How does a small protein hold on to a surface that offers both an open strand edge and a patch of oily side chains fringed with charges? The strand calls for backbone hydrogen bonds, and the patch for shapes that fit. The target here is a HIT family protein, and the binder is a 93-residue miniprotein. All structures and binding effects below are computed, not measured.

Target sequence: MACCDIFEVFDEKNNLIKEYEHWKLLVRNRNTTLGNCVAITKRHMENFSDITSEEMKEFAHVVKDVERALKQSFSYDKINYLMLMMKDKHAHFHVIPRYAAPRKFAGTQWTDDEWPKSSHLVKAEVPQEVLRQIKKEIIKNL

Starting binder: DEDEDEDEDDEDFEVELLFDEDEMNEILKTIIKKFKEFAKELGSKARLFVAKDAEEAFNKAIEKYPDDYDTYFYFEYENDDENFFIVLLLEKN

Folding the sequences together gives this model.
Amino acid sequence: MACCDIFEVFDEKNNLIKEYEHWKLLVRNRNTTLGNCVAITKRHMENFSDITSEEMKEFAHVVKDVERALKQSFSYDKINYLMLMMKDKHAHFHVIPRYAAPRKFAGTQWTDDEWPKSSHLVKAEVPQEVLRQIKKEIIKNL
Amino acid sequence: DEDEDEDEDDEDFEVELLFDEDEMNEILKTIIKKFKEFAKELGSKARLFVAKDAEEAFNKAIEKYPDDYDTYFYFEYENDDENFFIVLLLEKN
């Protein structure tokens, strides 16, 4: 099965936080809120219904890890996970921490303008140096 | 001897379909089962809403449980020109 370009789209080379047996966790190169991540299946799975029990069990551990790290790093108030099957049907979840009040990090003030309503993906580009600092903070708290 | 699956009685995992049950398909049943396995592995109570419209699923979930849950999953599933939207609420201890 041909590999899609999802890992290039999310810039795995620079953004990888942790590689699991079945998943890779990356800091997201475009953020709606502070600390956005993406959890991507290693297997190219075009239909989410094909997920194995082993893959789904490991995802629970990915969720536990990322929530612990994001809570300690940025003190989020709530967290959202989104799977959107728009362009590339390679299974992945967007991880979106939510904030009731602003946060300052890496010289930037981060606000969650849609709080407490549902979050939509706003594709605001984040400078590479800021992404590096976010990634470093998340890894420190894994 | 094989044991029968008794998952139907699990009050910690509830599913609400916002469409006629006759429209449920095997693929969607599989996806729901996987989310049940996920919630069990997390040790979390879960409430799952399934609709053919994303805002309907989300609005029903927050109407019924406006502040009870801190973790939200939004999942879109497409099958032959038909979209299903799943909102899963997970309780965090």

The binder's third strand, around residues 70 to 76, pairs with target Ile79, Tyr81 and Met83. Its second helix, including residues 31 to 42, lies across the target from Phe48 to Lys64. Each step makes substitutions in the binder and is compared with the working design, the best so far.

Step 1, p.Asp70Tyr/p.Phe73Pro/p.Glu76Gln, is predicted to destabilize the complex severely. Binder Phe73 touches target Phe59, Tyr81 and Phe93, whereas proline keeps only Tyr81. The backbone bonds from binder positions 70 and 76 to target Ile79 and Met83 also disappear. Proline lacks an amide hydrogen and suits strands poorly, so it may disturb the whole pairing.

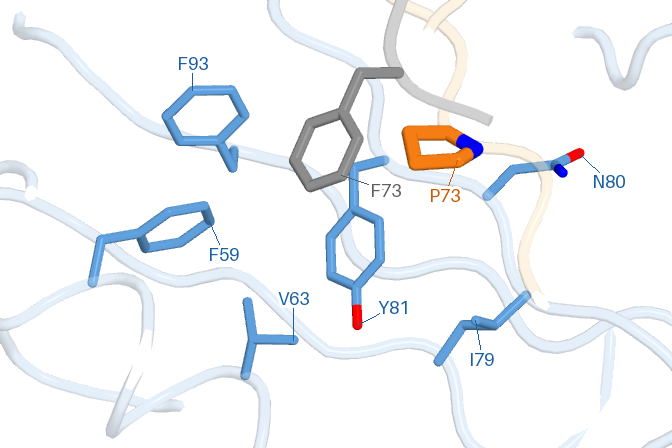
Binder p.Phe73Pro near target Phe59, Tyr81 and Phe93, with the old side chain gray, the new one orange and target residues blue. The close-ups each come from a single predicted structure, whose polar contacts are dashed; the text counts only contacts that most of the models share.

In step 2, p.Leu42Ala/p.Phe73His, computed binding goes down sharply. Histidine keeps a ring at 73, but this smaller, more polar one loses target Phe59 and Phe93. Alanine hardly reaches target Ala60 and Lys64, where leucine rests. Both substitutions remove nonpolar contact, and either could be responsible.

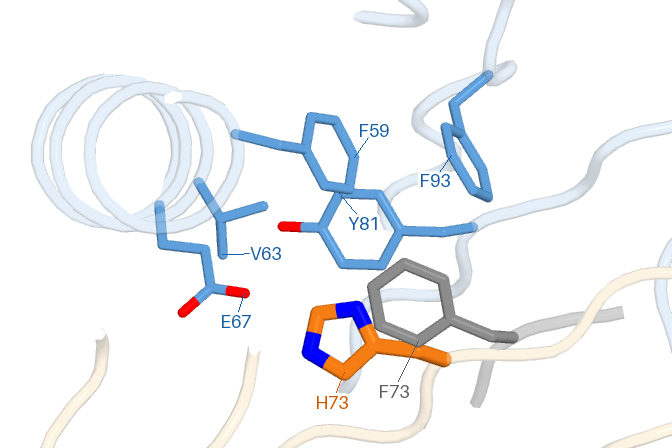
Binder p.Phe73His beside target Phe59, Tyr81 and Phe93.

Step 3, p.Phe35Trp/p.Phe38Tyr, underperforms in silico. The larger tryptophan adds target Phe93, but Tyr38 loses target Val63, and binder Glu37 loses its hydrogen bond to target Ser53. The extra bulk and hydroxyl may fit this nonpolar patch less well.

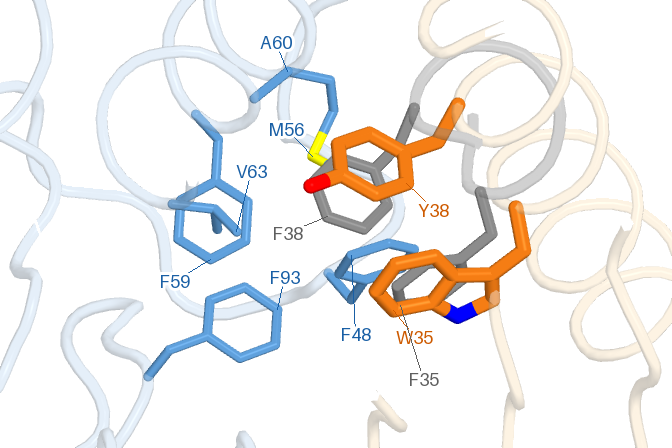
Binder p.Phe35Trp/p.Phe38Tyr among target Phe48, Met56, Phe59, Val63 and Phe93.

Step 4, p.Ile31Asp/p.Phe58Ser/p.Asp70Tyr, is predicted to diminish binding. Tyr70 only grazes the target and lacks the backbone bond to its Ile79, while the small Ser58 all but loses target Ser118. Asp31 gains target Phe48, though a carboxylate is probably a poor neighbor for that ring.

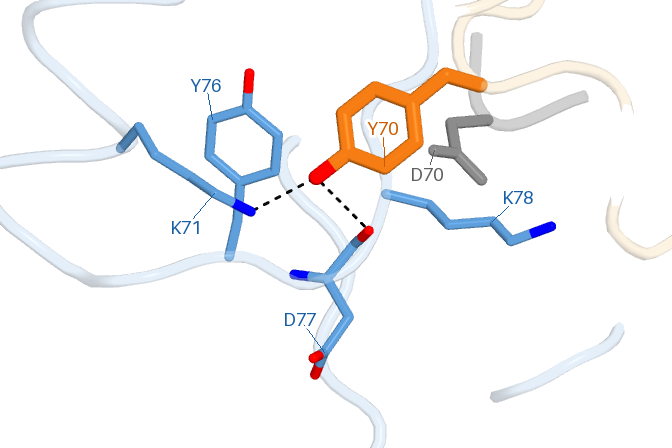
Binder p.Asp70Tyr near target Lys71, Tyr76, Asp77 and Lys78.

With p.Glu41Tyr/p.Phe58Leu/p.Glu78Asp in step 5, computed binding is essentially unchanged, and the working design stays. Tyr41 keeps target Lys57 and trades Ala60 and a hydrogen bond to His61 for Met56. Binder Leu58 and Asp78 make little or no contact. These positions seem to have some latitude, unless gains and losses cancel.

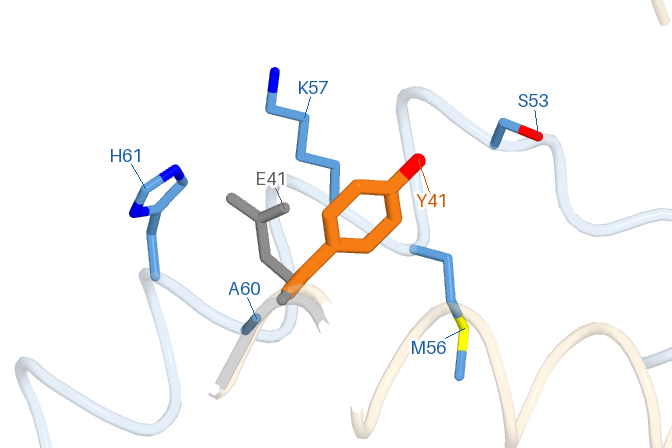
Binder p.Glu41Tyr beside target Met56, Lys57, Ala60 and His61.

Step 6, p.Glu41Arg/p.Leu42Glu/p.Phe73Tyr, underperforms badly in silico. The binder cannot be placed reliably, so there are no new contacts to read. Plausible liabilities include a positive charge near target Lys57, a carboxylate replacing leucine against target Ala60, and a hydroxyl among the target's aromatic rings.

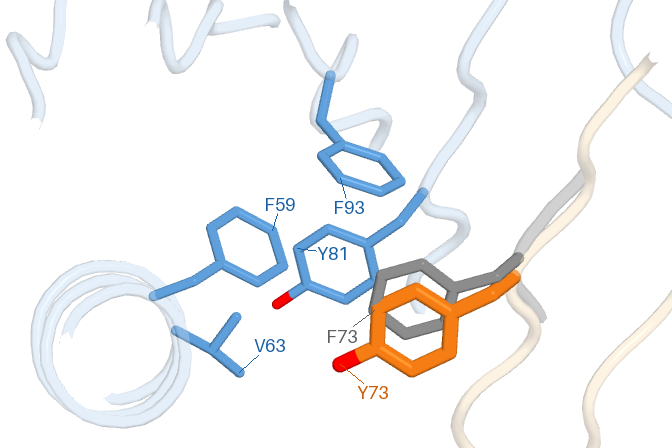
Binder p.Phe73Tyr with target Phe59, Val63, Tyr81 and Phe93.

Computed binding falls with step 7, p.Phe38Ile/p.Glu41Ser. Binder Phe38 spans target Met56, Phe59, Ala60 and Val63, but isoleucine holds only Met56 here. Serine is too short to keep glutamate's hold on target Lys57, Ala60 and His61. Together they appear to leave the helix less well seated.

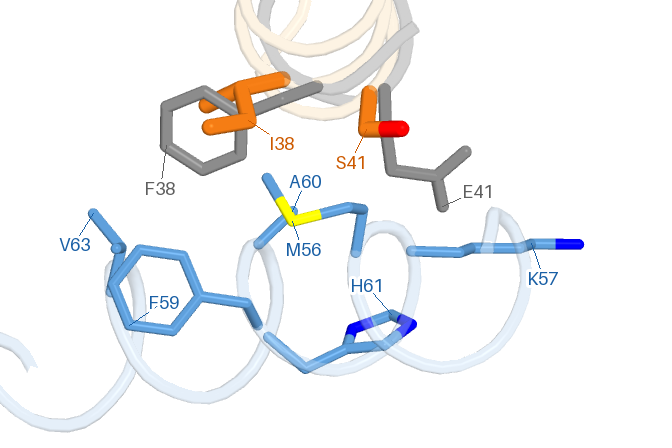
Binder p.Phe38Ile/p.Glu41Ser facing target Met56, Lys57, Phe59, Ala60 and Val63.

Step 8, p.Ile31Tyr/p.Phe73Met/p.Phe75Tyr, is predicted to destabilize the complex. Flexible, nonpolar Met73 retains target Phe59 and Tyr81 but misses Phe93. The tyrosines at 31 and 75 add target Phe48 and Met85 respectively, yet the design still loses ground, perhaps for want of the ring at 73.

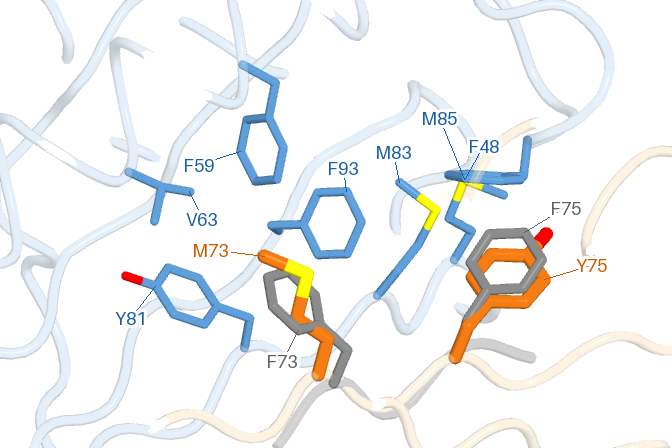
Binder p.Phe73Met/p.Phe75Tyr near target Phe48, Phe59, Tyr81, Met85 and Phe93.

For step 9, p.Phe35Met/p.Phe38Arg/p.Leu42Tyr, computed binding drops steeply, and the binder's position is too uncertain to interpret. The original residues cover a largely nonpolar stretch of the target, from Phe48 to Val63. Putting a charged arginine in its middle is a likely cost, though the other substitutions may contribute.

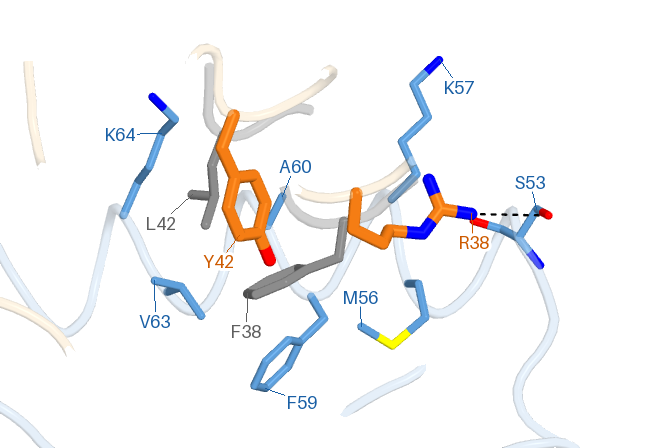
Binder p.Phe38Arg/p.Leu42Tyr with target Met56, Phe59, Ala60, Val63 and Lys64.

Step 10, p.Glu41Leu/p.Glu76Gln, is predicted to boost binding and becomes the working design. Leu41 gives up the hydrogen bond to target His61 but still lies against Ala60 and Lys57, whose methyl group and hydrocarbon stem suit leucine. Gln76 keeps its backbone pairing with target Met83, adds contact with Leu84 and Met85, and hydrogen-bonds to the Met85 backbone. Both remove a negative charge from a very acidic binder, and the credit cannot be divided between them.

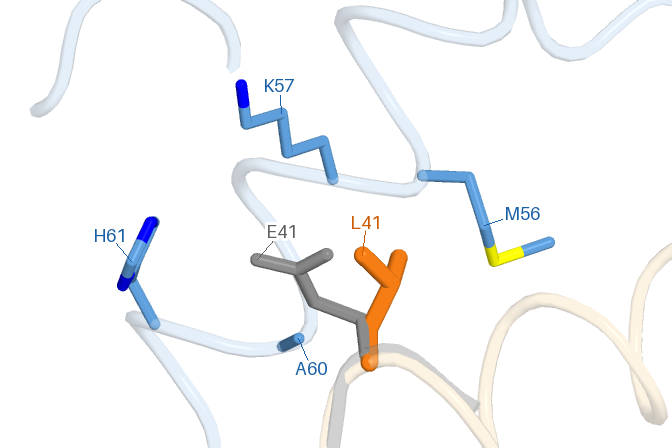
Binder p.Glu41Leu beside target Met56, Lys57, Ala60 and His61.

Step 11, p.Ile31Val/p.Lys34Arg/p.Ala54Glu, is predicted to diminish binding greatly. The contacts do not explain this: Val31 adds target Phe48, and Arg34 adds target Thr52 and a hydrogen bond to Ser53. Position 54, in the binder's third helix, has no lasting target contact before or after, so glutamate there might be disturbing the binder's own fold.

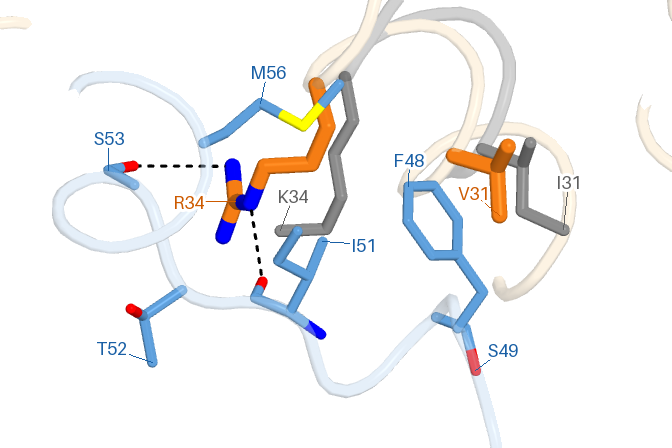
Binder p.Ile31Val/p.Lys34Arg near target Phe48, Ser49, Ile51, Thr52 and Ser53.

With step 12, p.Lys34Tyr/p.Leu42Ala/p.Tyr74Arg, the design falls far behind in silico. Arg74 preserves the strand pairing and bonds to the backbone of target Ser119, but loses Asn80 and Ser118. Tyr34 shifts its hydrogen bond from target Ile51 to Ser49. Ala42 loses target Ala60, Val63 and Lys64 altogether, which echoes step 2 and suggests that leucine's reach matters.

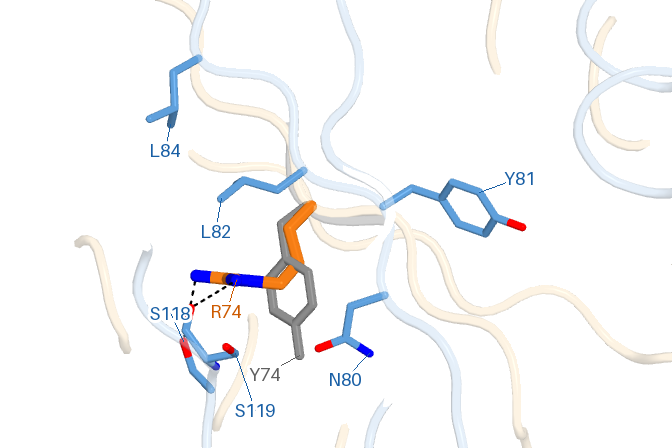
Binder p.Tyr74Arg near target Asn80, Leu82, Ser118 and Ser119.

Step 13, p.Glu37Gln/p.Tyr74Thr/p.Phe75Ile, outperforms the working design in silico and replaces it. Thr74 keeps the backbone bonds and target Leu82 but sheds Asn80 and Ser118. Ile75 keeps target Phe48 while losing Met83 and Phe93, and position 37 remains marginal. Nearby, binder Phe73 gains target Val63 and binder Tyr72 gains target Asn80. Threonine and isoleucine branch at the beta carbon and favor strands, so a better-formed strand could explain the gain, as could the lost charge at 37.

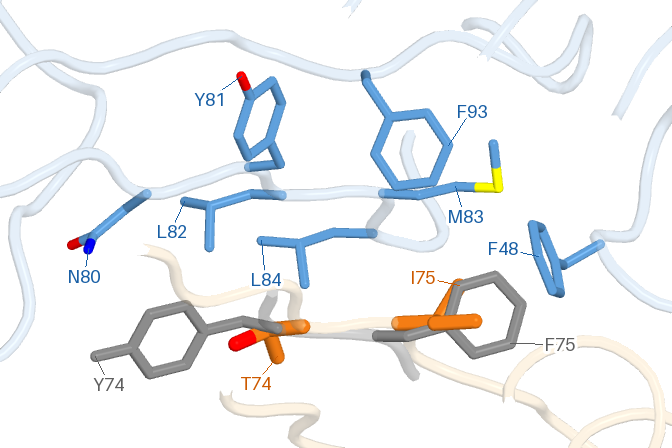
Binder p.Tyr74Thr/p.Phe75Ile against target Phe48, Asn80, Leu82, Met83 and Phe93.

Step 14, p.Phe58Trp/p.Phe73Asn/p.Gln76Glu, is predicted to destabilize the complex strongly. Trp58 adds target Asn80 and a bond to the Pro116 backbone, while Glu76 loses target Met85. Small, polar Asn73 abandons target Phe59, Val63 and Phe93. Given the earlier results at 73, that is the likeliest cause.

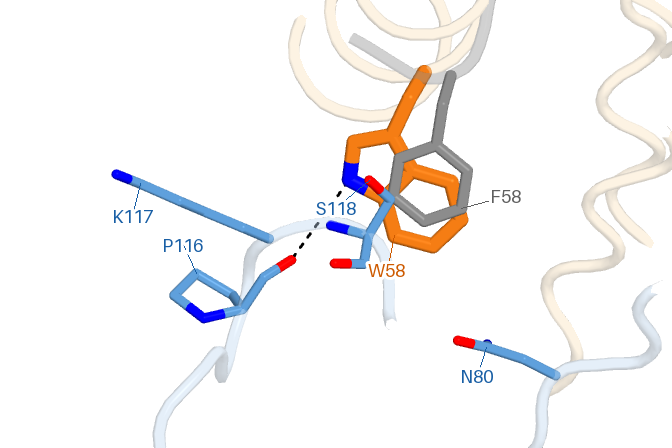
Binder p.Phe58Trp beside target Asn80, Pro116, Lys117 and Ser118.

Step 15, p.Phe35Ile/p.Asp70Thr/p.Gln76Glu, leaves computed binding about level and is not kept. Ile35 still meets target Phe48, and Thr70 still pairs with target Ile79. This time Glu76 retains all of glutamine's contacts, so the amide does not appear essential for reaching target Met85.

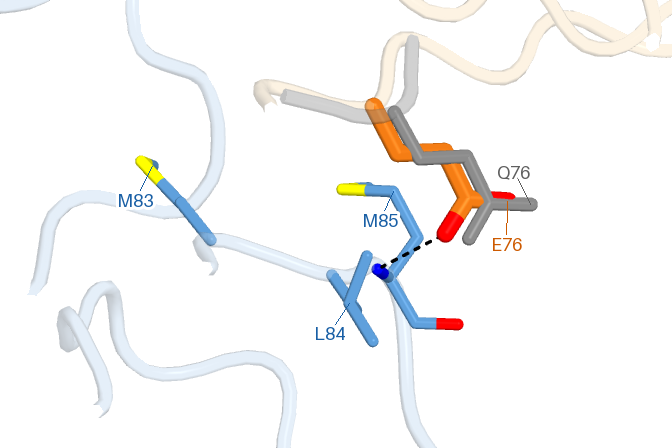
Binder p.Gln76Glu alongside target Met83, Leu84 and Met85.

In step 16, p.Lys34Arg/p.Phe38Tyr/p.Glu78Asn, computed binding goes down. Arg34 loses lysine's hydrogen bonds to the backbone of target Ser49 and Ile51, and Asn78 has no lasting contact. Tyr38 keeps the same partners as phenylalanine, but binder Leu41 and Leu42 lose target Met56 and Lys64 respectively. Accommodating the hydroxyl may unsettle the helix.

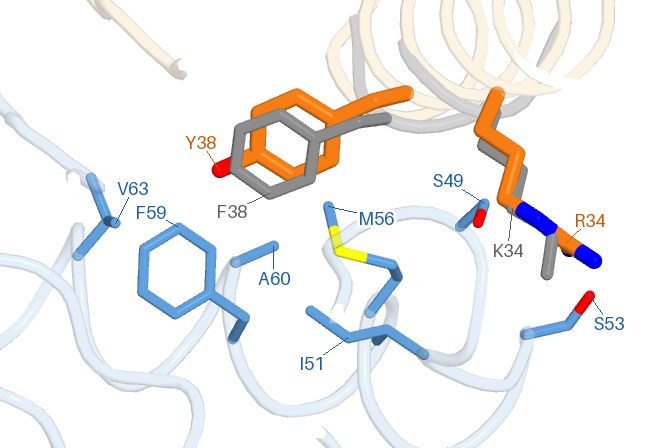
Binder p.Lys34Arg/p.Phe38Tyr near target Ser49, Ile51, Met56, Phe59 and Ala60.

Step 17, p.Phe38Ile/p.Phe58Asn/p.Asp70Tyr, also underperforms in silico. Here Ile38 keeps target Met56, Phe59 and Ala60, and Tyr70 keeps its backbone bond, so lost partners at those positions cannot be the explanation. Asn58 does withdraw from target Lys117 and Ser118, and binder Lys34 loses its bond to target Ser49. The cause remains unclear.

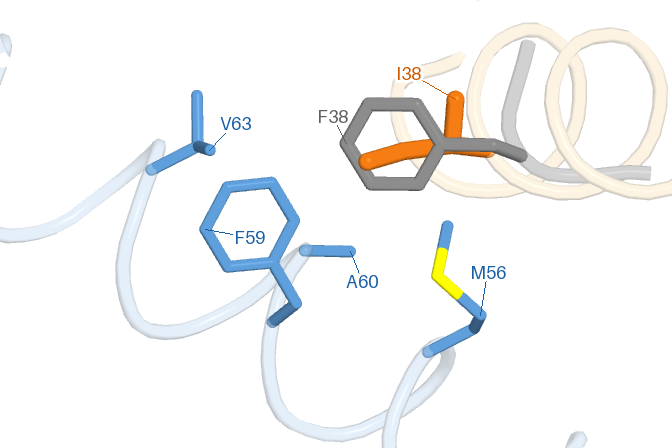
Binder p.Phe38Ile facing target Met56, Phe59, Ala60 and Val63.

A large fall in computed binding follows step 18, p.Phe58Leu/p.Phe73Ile/p.Ile75Phe. Restoring Phe75 regains target Met83, and Leu58 keeps target Ser118 while losing Lys117. Ile73, although nonpolar and strand-friendly, retains only target Tyr81. Position 73 seems to need reach and shape as well as hydrophobicity.

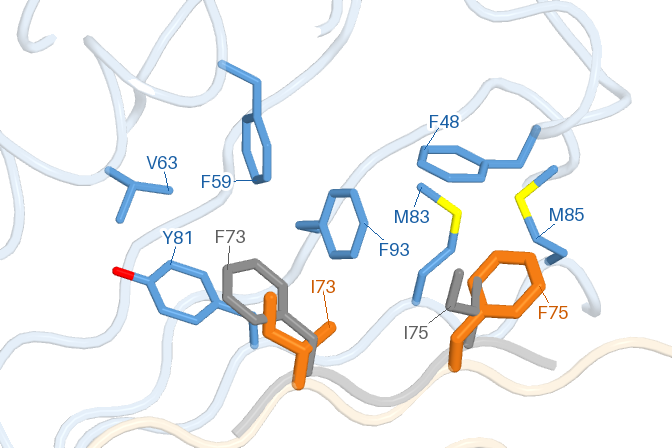
Binder p.Phe73Ile/p.Ile75Phe among target Phe48, Phe59, Tyr81, Met83 and Phe93.

Step 19, p.Ile31Leu/p.Lys34Arg/p.Tyr72Lys, is predicted to stabilize the complex and is carried forward. Helix-friendly Leu31 touches target Phe48 as well as Ser49. Arg34 gives up lysine's backbone bonds and lies along target Thr52, Ser53 and Met56. Lys72 maintains the strand pairing and exchanges contact with target Asn80 for a hydrogen bond to Ser118. Binder Phe35 and Phe38 regain target Met56 and Val63 respectively, although binder Phe73 loses target Phe93. Arg34 also appears in two losing steps, so the gain can only be assigned to the combination.

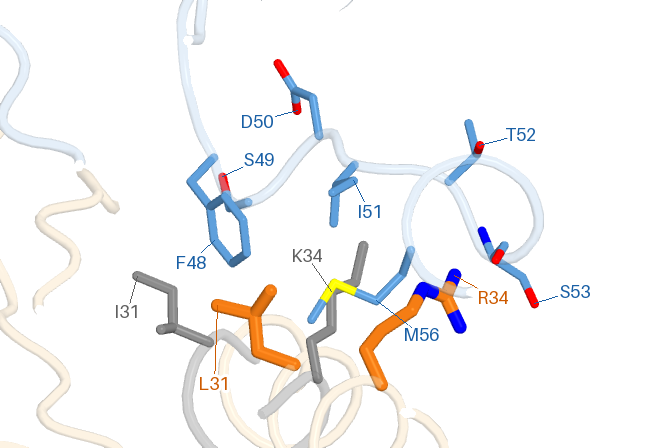
Binder p.Ile31Leu/p.Lys34Arg beside target Phe48, Ser49, Thr52, Ser53 and Met56.

This is the best design overall, combining steps 10, 13 and 19 as p.Ile31Leu/p.Lys34Arg/p.Glu37Gln/p.Glu41Leu/p.Tyr72Lys/p.Tyr74Thr/p.Phe75Ile/p.Glu76Gln. It far outperforms the start in silico, and its interface is predicted with confidence.

Final binder: DEDEDEDEDDEDFEVELLFDEDEMNEILKTLIKRFKQFAKLLGSKARLFVAKDAEEAFNKAIEKYPDDYDTKFTIQYENDDENFFIVLLLEKN

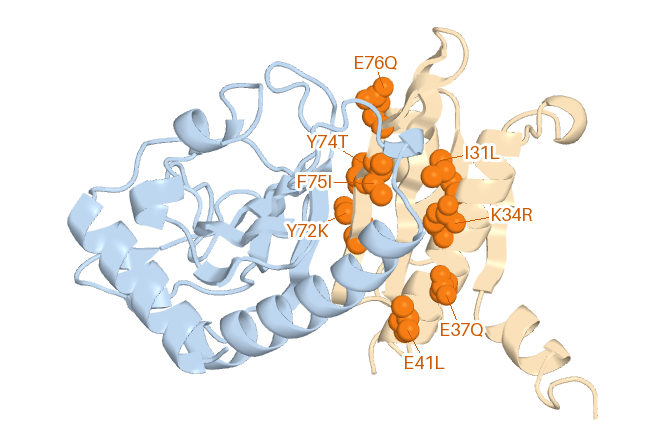
The final complex, with the target pale blue, the binder pale orange and side chains that differ from the start as orange spheres.

For this target, the predictions favor a strand paired with its Ile79, Tyr81 and Met83, beside a helix that covers the nonpolar patch. Binder Phe73, against target Phe59, Val63 and Tyr81, looks central, as do Phe38, across target Met56 to Val63, and Leu42, on target Ala60, Val63 and Lys64. Every step that replaces one of these loses ground, though always alongside other substitutions.

Around that core, the favored binder has nonpolar residues at 31, 35 and 75 against target Phe48, leucine at 41 against target Lys57 and Ala60, and a compact, strand-forming threonine at 74. Long polar side chains at 34, 72 and 76 serve the edges, near target Ser53, Ser118 and Met85. The predictions argue against proline in the paired strand, against shrinking the core residues or giving them charges or hydroxyls, and against assuming that a larger side chain with more contacts makes a better design.